# Supplementary note: stepwise mutations in a nanobody against a bacterial toxin

## The starting design and how it sits

The target is a bacterial toxin, and the chain shown may be only one domain of it. The binder is a nanobody, a single antibody domain whose three loops (CDR1, CDR2 and CDR3) usually do most of the binding. Both chains are numbered sequentially from their first residue.

Target sequence: MSEFDWNDEKNLFLEKTRGIGFEDVVFHIHNGDVLDVIRHPDKDRYPNQNIIILNVEGYVYLVPYVKEKGTRFLKTIIPSRKATREYLA

Starting binder sequence: QVQLVESGGGLVQAGDSLRLSCAASGRTSRIYAMAWFRQAPGKEREFVAAINLARGTTYYADSVRGRFTISKDNAKNTVNLRMNSLKSEDTAIYYCAALATEEDDDGDIVSEDIYWGQGTQVTVSS

The two are predicted to dock like this:
């Protein structure tokens, strides 16, 4: 049972077009770069999701996930100018 | 919501060219990137090509680099895949994919999802 999991096709898509994938997220989580973990504010559309607030070399990414049987299934990796200002300003 | 419709598949001979098109509709302004994937019988679906819609930057799998070209038509919300020098190993169902964001009422990005088309068959006979 893996600590983290994700959709491999989405991971490739993100790596190719955004320059960051879920392996990078896991590296930074283990590197102590998690700034916060919050419940997803849109409870109507995403009632069971949490968001990791992640510092990646001075820029903040939001990583929504769901927890499934002890595994955190990572949904996507969203760069956030707003969170960068709020958490790192 | 984003809907994707592929077209242009068919039966061709090795060495031929084909042009696939993918038309996007719905909330197309939320689309960050579009891509082509393909799935041959008995294999996992694999990446073929992608384009970042804002920057126009293109990406290719090694197996198609130099033979395939992805491009966008901004006026029609359409992404094309021009496939030259086709080989029998290119035989597959080709799927268009889009990576699109979702925003809350304040305009903050709250999710990002991948959307798939129905697929179009490309068959390359030797």
């Amino acid at each position: 049972m893996s600590e983290f999991d994700w959709n491999d096709e989405k991971n490739l898509f993100l790596e190719k077009t955004r320059g960051i994938g879920f392996e990078d997220v896991v590296f930074h989580i283990h590197n102590g770069d998690v700034l916060d973990v919050i419940r997803h504010p849109d409870k109507d559309r995403y009632p069971n999701q949490n968001i990791i607030i992640l510092n990646v070399e001075g820029y903040v990414y939001l990583v929504p996930y769901v927890k499934e049987k002890g595994t955190r299934f990572l949904k996507t990796i969203i760069p956030s100018r707003k969170a960068t200002r709020e958490y790192l300003a | 919501q984003v809907q994707l419709v592929e077209s242009g598949g068919g039966l061709v001979q090795a060495g031929d060219s084909l042009r696939l098109s993918c038309a996007a509709s719905g909330r197309t302004s939320r689309i960050y990137a579009m891509a082509w994937f393909r799935q041959a019988p008995g294999k996992e679906r694999e990446f073929v090509a992608a384009i970042n819609l804002a920057r126009g930057t293109t990406y290719y799998a090694d197996s198609v680099r130099g033979r395939f070209t992805i491009s966008k038509d901004n006026a029609k919300n359409t992404v094309n895949l021009r496939m030259n020098s086709l080989k029998s190993e290119d035989t597959a169902i080709y799927y268009c994919a889009a990576l699109a964001t979702e925003e809350d009422d304040d305009g903050d990005i709250v999710s990002e999802d991948i959307y798939w088309g129905q697929g179009t068959q490309v068959t390359v006979s030797s």

Nothing here was measured at the bench: the structures and the effects on binding are both computed predictions.

In the starting model, the binder covers a helical stretch of the target (E9 to R18) and nearby loops and strands. Binder A33, A35 and L99 lie against target F13, a greasy patch bordered by target K10, K16 and R18. Binder Y32 hydrogen-bonds to the backbone of target T17, and Y59 packs on K16 and T17. CDR3 makes most of the polar contacts: E102 pairs with target R45, D108 with K82, and E112 with R18, while S111 hydrogen-bonds to Y46. From the framework, binder F37, R45 and W116 meet target E9.

Each step below changes the best design so far, called the parent.

## Step 1: A97L/D108Q/E112S

Here A97L/D108Q/E112S lowers predicted binding by a large margin, and the parent stays as it was. All three residues are in CDR3. In the parent, A97 only grazes target F13, D108 forms a salt bridge with K82, and E112 pairs with R18, hydrogen-bonds to T76 and uses its own backbone to reach K10. The variant has no reliably placed interface, so its new contacts cannot be read. Losing the acid at 112, amid basic target residues, may contribute, but the three changes are not separated.

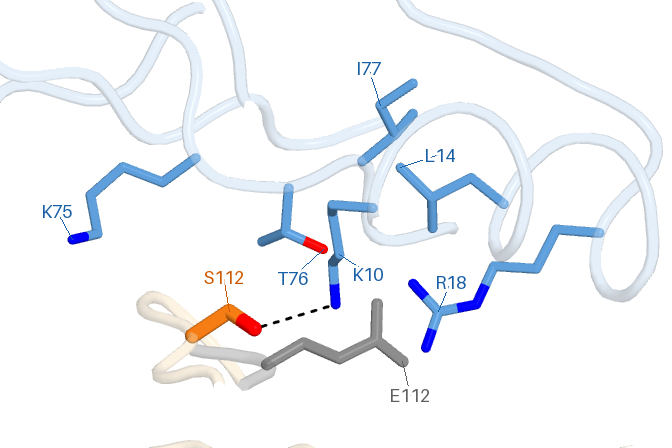
Close-up of E112S, with target residues K10, L14, R18, K75, T76 and I77; the old side chain is gray, the new one orange and the target blue. Only one of the repeated predictions is pictured each time, with dashes for its possible hydrogen bonds; the description keeps to bonds found in a majority of the models.

## Step 2: E102V/S111N/I114M

Entry type: variant. Change: E102V/S111N/I114M. Verdict: predicted to be stabilizing for binding, and all three mutations enter the parent. These are CDR3 positions too. V102 gives up the salt bridge of E102 with target R45 and lies only lightly against R45 and Y46. N111 swaps a hydrogen bond to Y46 for bonds to H40 and Q49, still packing on Y46. M114 keeps the contacts of I114 with K10 and F13 and adds E9. The amide of N111 and the longer side chain of M114 plausibly offset the lost charge pair, though their shares are unknown.

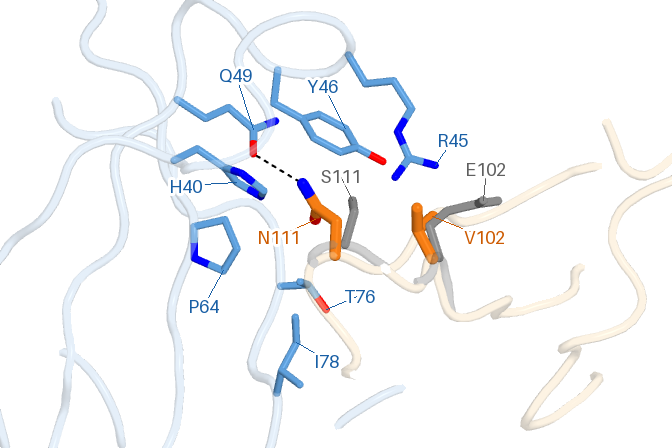
Close-up of S111N and E102V, with target residues H40, R45, Y46, Q49, P64, T76 and I78.

## Step 3: N52K

Predicted affinity for the N52K variant goes up, and K52 joins the parent. Position 52 is in CDR2, where N52 makes only slight contact with target T17. The lysine packs on T17 and its side chain hydrogen-bonds to the T17 backbone, while binder A33 loses its own packing on T17. As the only change, N52K owns the result; a longer side chain with a polar end probably suits this spot because it can reach the exposed backbone.

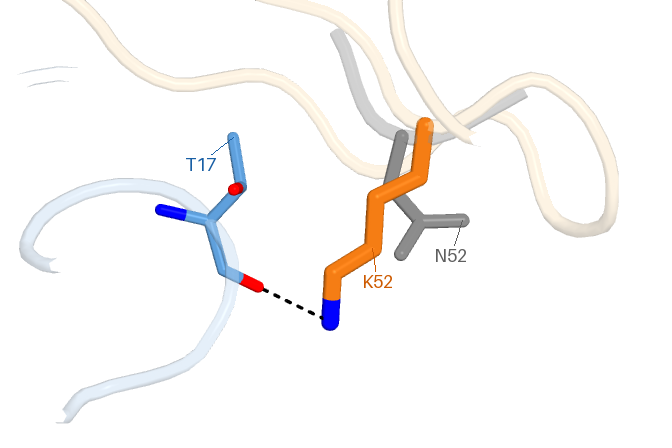
Close-up of N52K, with target residue T17.

## Step 4: Y59W/N111Q

Binding verdict, Y59W/N111Q in the binder: predicted to be worsened, so the parent keeps Y59 and N111. In CDR2, W59 still packs on target K16 and T17 and adds a hydrogen bond to the K16 backbone. In CDR3, Q111 keeps its bond to Q49 and its packing on Y46, gains P64, but loses the bond to H40. The longer amide may fit this pocket less well than asparagine. The pair is not separated, and several contacts gained elsewhere do not match the decline.

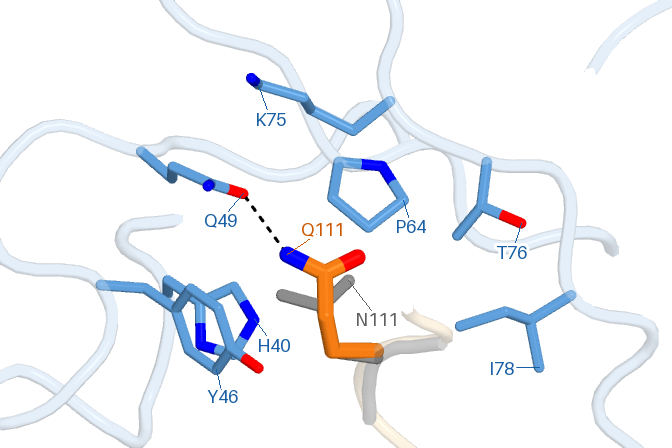
Close-up of N111Q, with target residues H40, Y46, Q49, P64, K75, T76 and I78.

## Step 5: L99R

Carrying L99R, the binder forms an interaction with the target that is predicted to be far weaker than that of the parent, which keeps L99. This CDR3 leucine packs on target K10 and F13. With arginine there, the model no longer settles on a trustworthy placement. The mutation stands alone, so the drop belongs to it. A likely reason is charge: arginine brings a positive group to a greasy contact that already has a target lysine beside it.

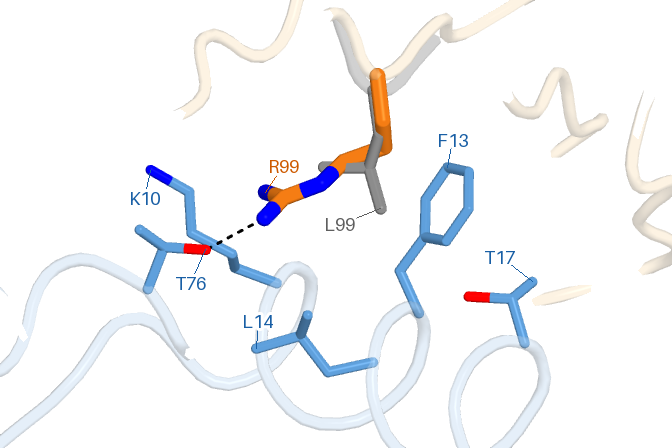
Close-up of L99R, with target residues K10, F13, L14, T17 and T76.

## Step 6: M34W/A35F/Y59G

Here M34W/A35F/Y59G lowers predicted binding by a large margin, and none of the three is kept. In CDR1, M34 just reaches target F13 and A35 packs on it; in CDR2, Y59 packs on K16 and T17. The variant's interface is too uncertain to list new contacts. Two large aromatic rings replacing smaller side chains near F13 could crowd the interface, while glycine removes the Y59 side chain altogether. The data do not say which change matters most.

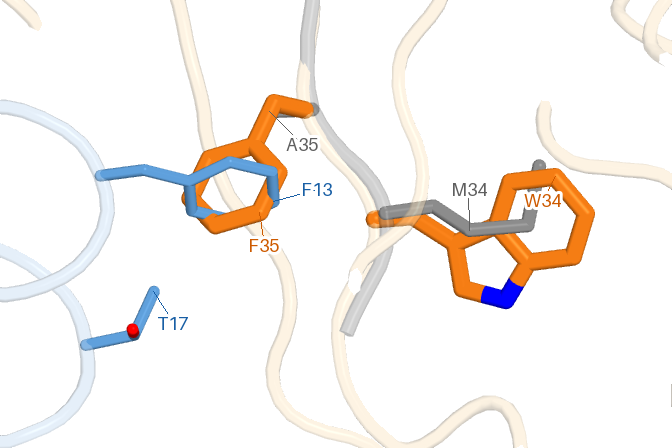
Close-up of A35F and M34W, with the variant laid onto the earlier design's pose and target residues F13 and T17 drawn.

## Step 7: A33H/A35S/N111D

Entry type: variant. Change: A33H/A35S/N111D. Verdict: predicted to be strongly destabilizing for binding, so the parent is unchanged. H33 and S35, both in CDR1, still pack on target F13. In CDR3, D111 keeps a bond to H40 and gains a salt bridge with K75, but loses Q49 and the packing on Y46. Elsewhere, Y32 and K52 both lose their hydrogen bonds to the T17 backbone. Placing more polar side chains against F13 is a plausible cost, although the three mutations cannot be ranked.

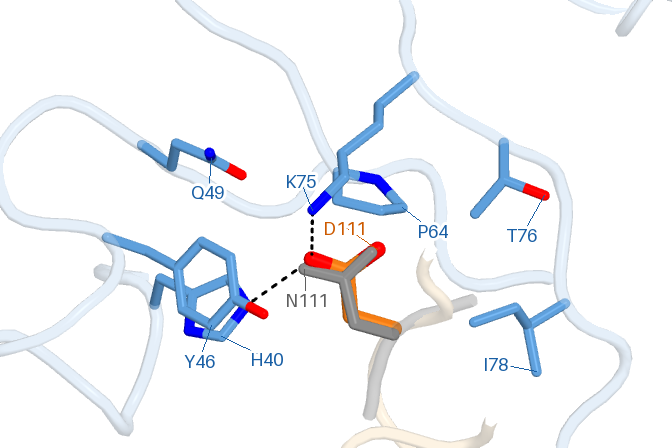
Close-up of N111D, with target residues H40, Y46, Q49, P64, K75, T76 and I78.

## Step 8: I109V/E112D

Predicted affinity for the I109V/E112D variant stays about the same, and the parent retains I109 and E112. Both sites are in CDR3. V109 packs on target I78 just as I109 does. D112 keeps the salt bridge with R18 and the contacts with T76, and its side chain now pairs with K10, which E112 reaches through its backbone. Each swap preserves the character of the side chain, greasy for greasy and acid for acid, which probably explains the small effect of the pair.

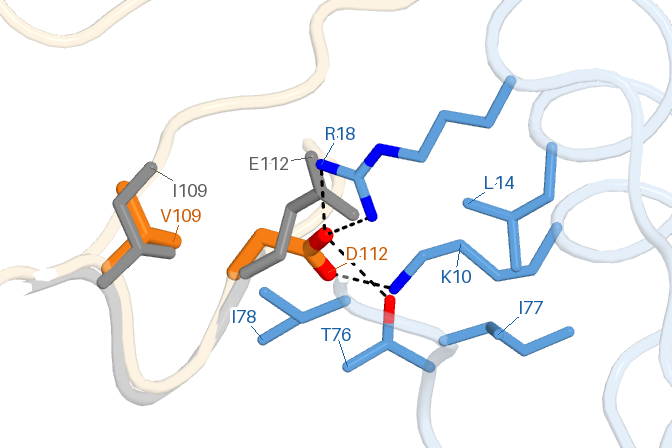
Close-up of E112D and I109V, with target residues K10, L14, R18, T76, I77 and I78.

## Step 9: Y32F/V102P/D113F

Binding verdict, Y32F/V102P/D113F in the binder: predicted to be much worsened, and the parent stands. In CDR1, F32 lacks the hydroxyl of Y32, and the hydrogen bond to the T17 backbone goes with it. In CDR3, P102 touches target R45 and Y46 as lightly as V102 does, while F113 gains packing on Y46. Contacts also disappear at binder R45, L99 and I109. The lost polar group at 32 is one plausible factor, but the result belongs to the trio.

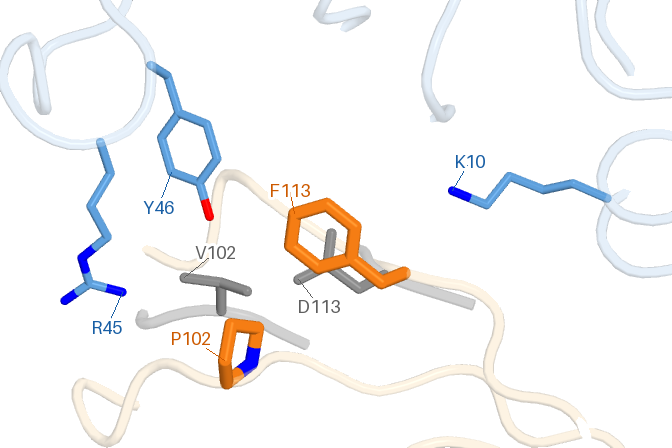
Close-up of D113F and V102P, with target residues K10, R45 and Y46.

## Step 10: A33Y/A35I/E112I

Carrying A33Y/A35I/E112I, the binder forms an interaction with the target that is predicted to be far weaker than that of the parent, so all three are dropped. The two CDR1 alanines pack on target F13, and E112 in CDR3 links K10, R18 and T76. No dependable interface emerges for the variant. Isoleucine cannot carry the charge that E112 offers the basic residues, which is a likely part of the loss; the larger side chains at 33 and 35 may add to it.

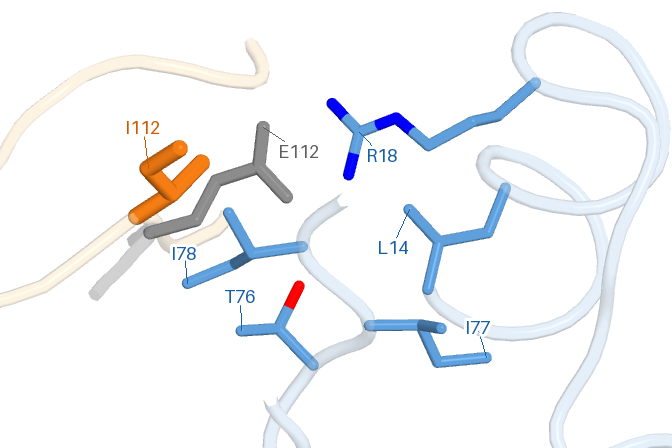
Close-up of E112I, with the variant laid onto the earlier design's pose and target residues L14, R18, T76, I77 and I78 drawn.

## Step 11: I109F

Here I109F lowers predicted binding, and the parent keeps I109. This CDR3 residue packs on target I78 both before and after the change, so the listed contacts do not account for the drop. Because the mutation is alone, the effect is its own. The phenylalanine ring is bulkier than isoleucine and may simply fit less well here.

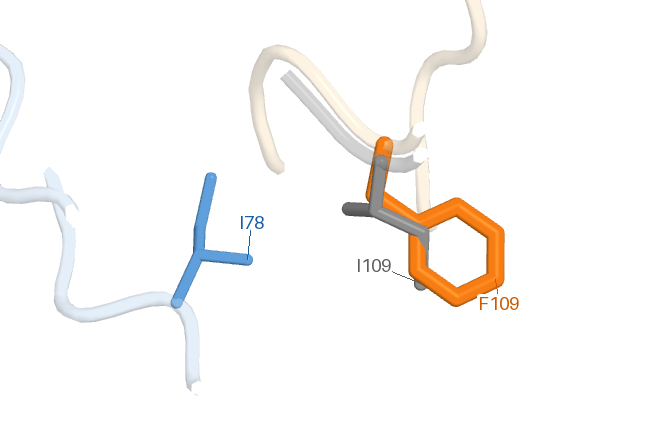
Close-up of I109F, with target residue I78.

## Step 12: Y59D/V102S

Entry type: variant. Change: Y59D/V102S. Verdict: predicted to be destabilizing for binding, and neither mutation is carried forward. In CDR2, D59 gains a salt bridge with target K16 but gives up packing on T17. In CDR3, S102 picks up a hydrogen bond to Y46 where V102 makes only slight contact. Binder A33 also regains packing on T17. On paper the polar gains look favorable, so the contacts do not explain the outcome, and the two changes are not separated.

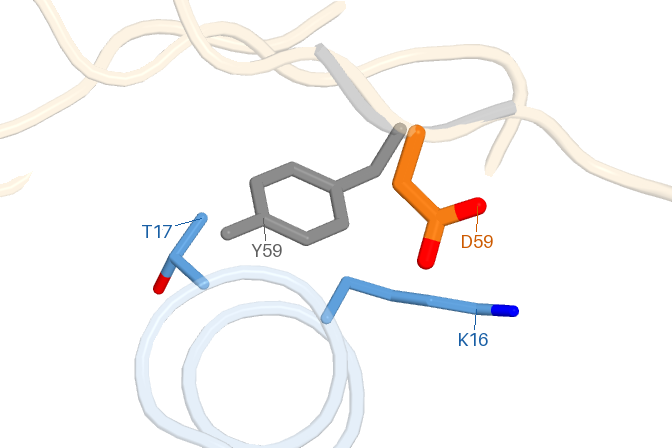
Close-up of Y59D, with target residues K16 and T17.

## Step 13: Y32D/M34T/E112D

Predicted affinity for the Y32D/M34T/E112D variant goes up, and all three mutations enter the parent. In CDR1, D32 exchanges the hydrogen bond of Y32 to the T17 backbone for a salt bridge with target R18, while T34 grazes F13 much as M34 does. In CDR3, D112 pairs with both K10 and R18 and keeps T76. Binder A33 packs on T17 again. Another acid facing this basic stretch is a reasonable explanation, though the gain belongs to the set.

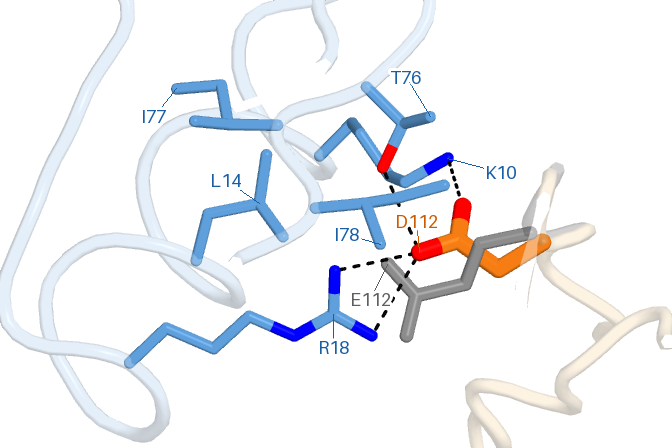
Close-up of E112D, with target residues K10, L14, R18, T76, I77 and I78.

## Step 14: Y59S

Binding verdict, Y59S in the binder: predicted to be about steady, and the parent keeps Y59. The CDR2 tyrosine packs on target K16 and T17. The much smaller serine loses that packing but its side chain hydrogen-bonds to the K16 backbone. One contact may roughly pay for the other, which suggests that the aromatic ring is not essential here.

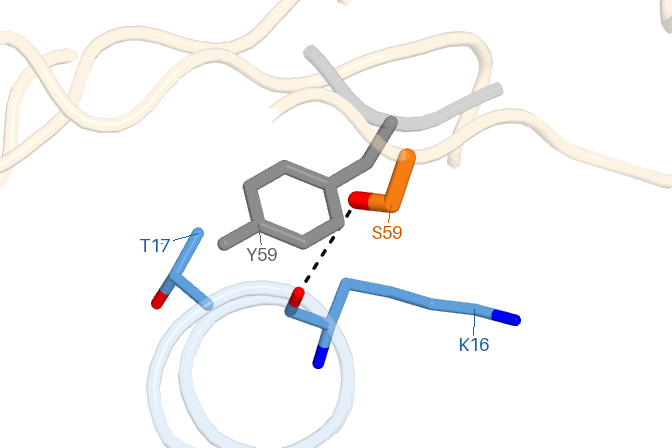
Close-up of Y59S, with target residues K16 and T17.

## Step 15: A50T/A97V/N111Y

Carrying A50T/A97V/N111Y, the binder forms an interaction with the target that is predicted to be far weaker than that of the parent, which stays as it was. T50, in CDR2, now packs on target K16, and V97, in CDR3, still packs on F13. Y111 bonds to target R45 and packs on R45 and Y46, but loses the bonds of N111 to H40 and Q49. The D32 salt bridge with R18 also disappears. The bulk of tyrosine may be poorly suited to the spot asparagine fills, but no single change is isolated.

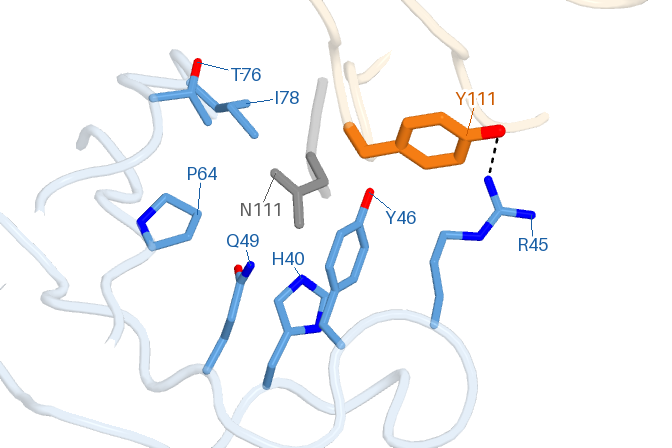
Close-up of N111Y, with target residues H40, R45, Y46, Q49, P64, T76 and I78.

## Step 16: L99I/D113E

Here L99I/D113E raises predicted binding, and both mutations join the parent. The two are in CDR3. I99 packs on target K10 and F13 exactly as L99 does. E113 hydrogen-bonds to Y46, which D113 only brushes; its extra length probably helps it reach. One drawback appears: binder K52 now sits near target R18, and the two carry like charge. The contacts point toward E113, but the pair is not separated.

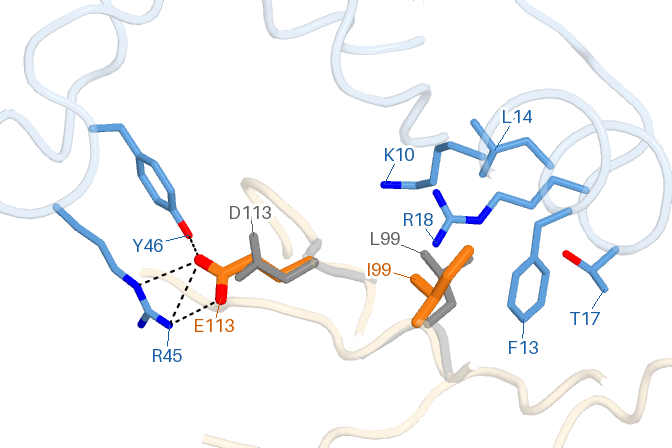
Close-up of L99I and D113E, with target residues K10, F13, L14, T17, R18, R45 and Y46.

## Step 17: T34R/K52H/D112Y

Entry type: variant. Change: T34R/K52H/D112Y. Verdict: predicted to be strongly destabilizing for binding, so the parent is unchanged. In CDR1, R34 touches target F13 no more than T34 does. In CDR2, H52 loses the hydrogen bond and packing of K52 on T17. In CDR3, Y112 hydrogen-bonds to R18 and packs on R18 and I78, but both salt bridges of D112 and its contacts with T76 are gone. Losing the acid between K10 and R18 is a likely contributor within this trio.

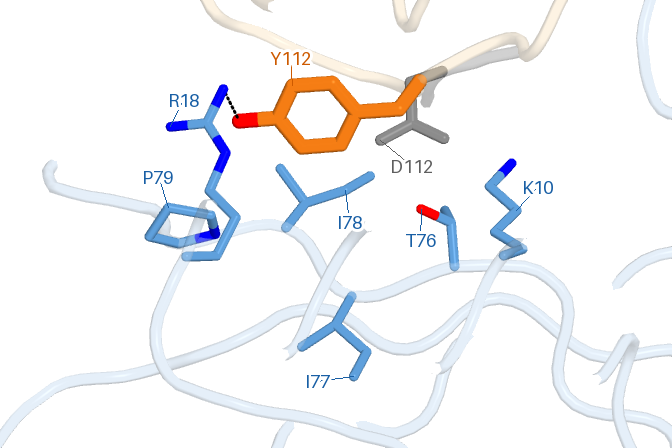
Close-up of D112Y, with target residues K10, R18, T76, I77, I78 and P79.

## Step 18: D108Q

Predicted affinity for the D108Q variant stays about the same, and the parent keeps D108. In CDR3, D108 packs on target K82 and forms a salt bridge with it. Q108 keeps the packing and loses the charge pair, while V102 loses its packing on target R45. The salt bridge therefore seems to add little, perhaps because the remaining contact with K82 is enough.

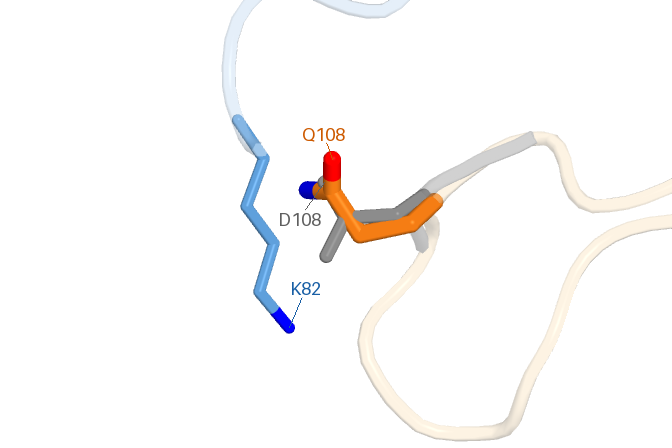
Close-up of D108Q, with target residue K82.

## The final design

The best design is the parent left after step 16. It differs from the start by Y32D/M34T/N52K/L99I/E102V/S111N/E112D/D113E/I114M, and its predicted binding is far better than that of the starting design.

Final binder sequence: QVQLVESGGGLVQAGDSLRLSCAASGRTSRIDATAWFRQAPGKEREFVAAIKLARGTTYYADSVRGRFTISKDNAKNTVNLRMNSLKSEDTAIYYCAAIATVEDDDGDIVNDEMYWGQGTQVTVSS

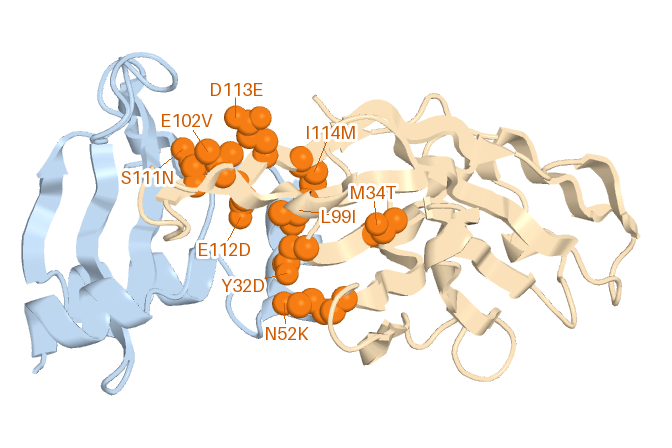
The whole final complex, with the target in pale blue, the binder in pale orange, and the side chains that differ from the start as orange spheres.

## What this target wants from a binder

The predictions favor a greasy, closely fitted center at target F13. Binder positions 33 and 35 do best as alanine: every set with larger or more polar side chains there falls sharply, though always alongside other changes. Position 99 wants an aliphatic side chain, leucine or isoleucine, and arginine alone is very costly. Position 109, against target I78, accepts isoleucine, and valine in a pair, but phenylalanine alone is worse.

Around that center the target is basic, and the predictions favor acids facing it. Position 112 suits aspartate or glutamate near target K10 and R18; the sets with serine, isoleucine or tyrosine there all fall far. Aspartate at 32, opposite R18, appears in an improved set. A positive charge can still work where it reaches backbone: K52 at target T17 is the one gain isolated to a single mutation.

At the Y46 side, asparagine at 111 is favored, with glutamine, aspartate and tyrosine all found in weaker sets. Glutamate at 113 and methionine at 114 belong to improved sets, so their individual value is less certain.

Not every visible contact matters equally. Serine at 59 and glutamine at 108 change little on their own, and the added salt bridge of D59 comes with weaker predicted binding. The predictions favor keeping the fit around F13 and the acid at 112 before adding polar contacts at the edges.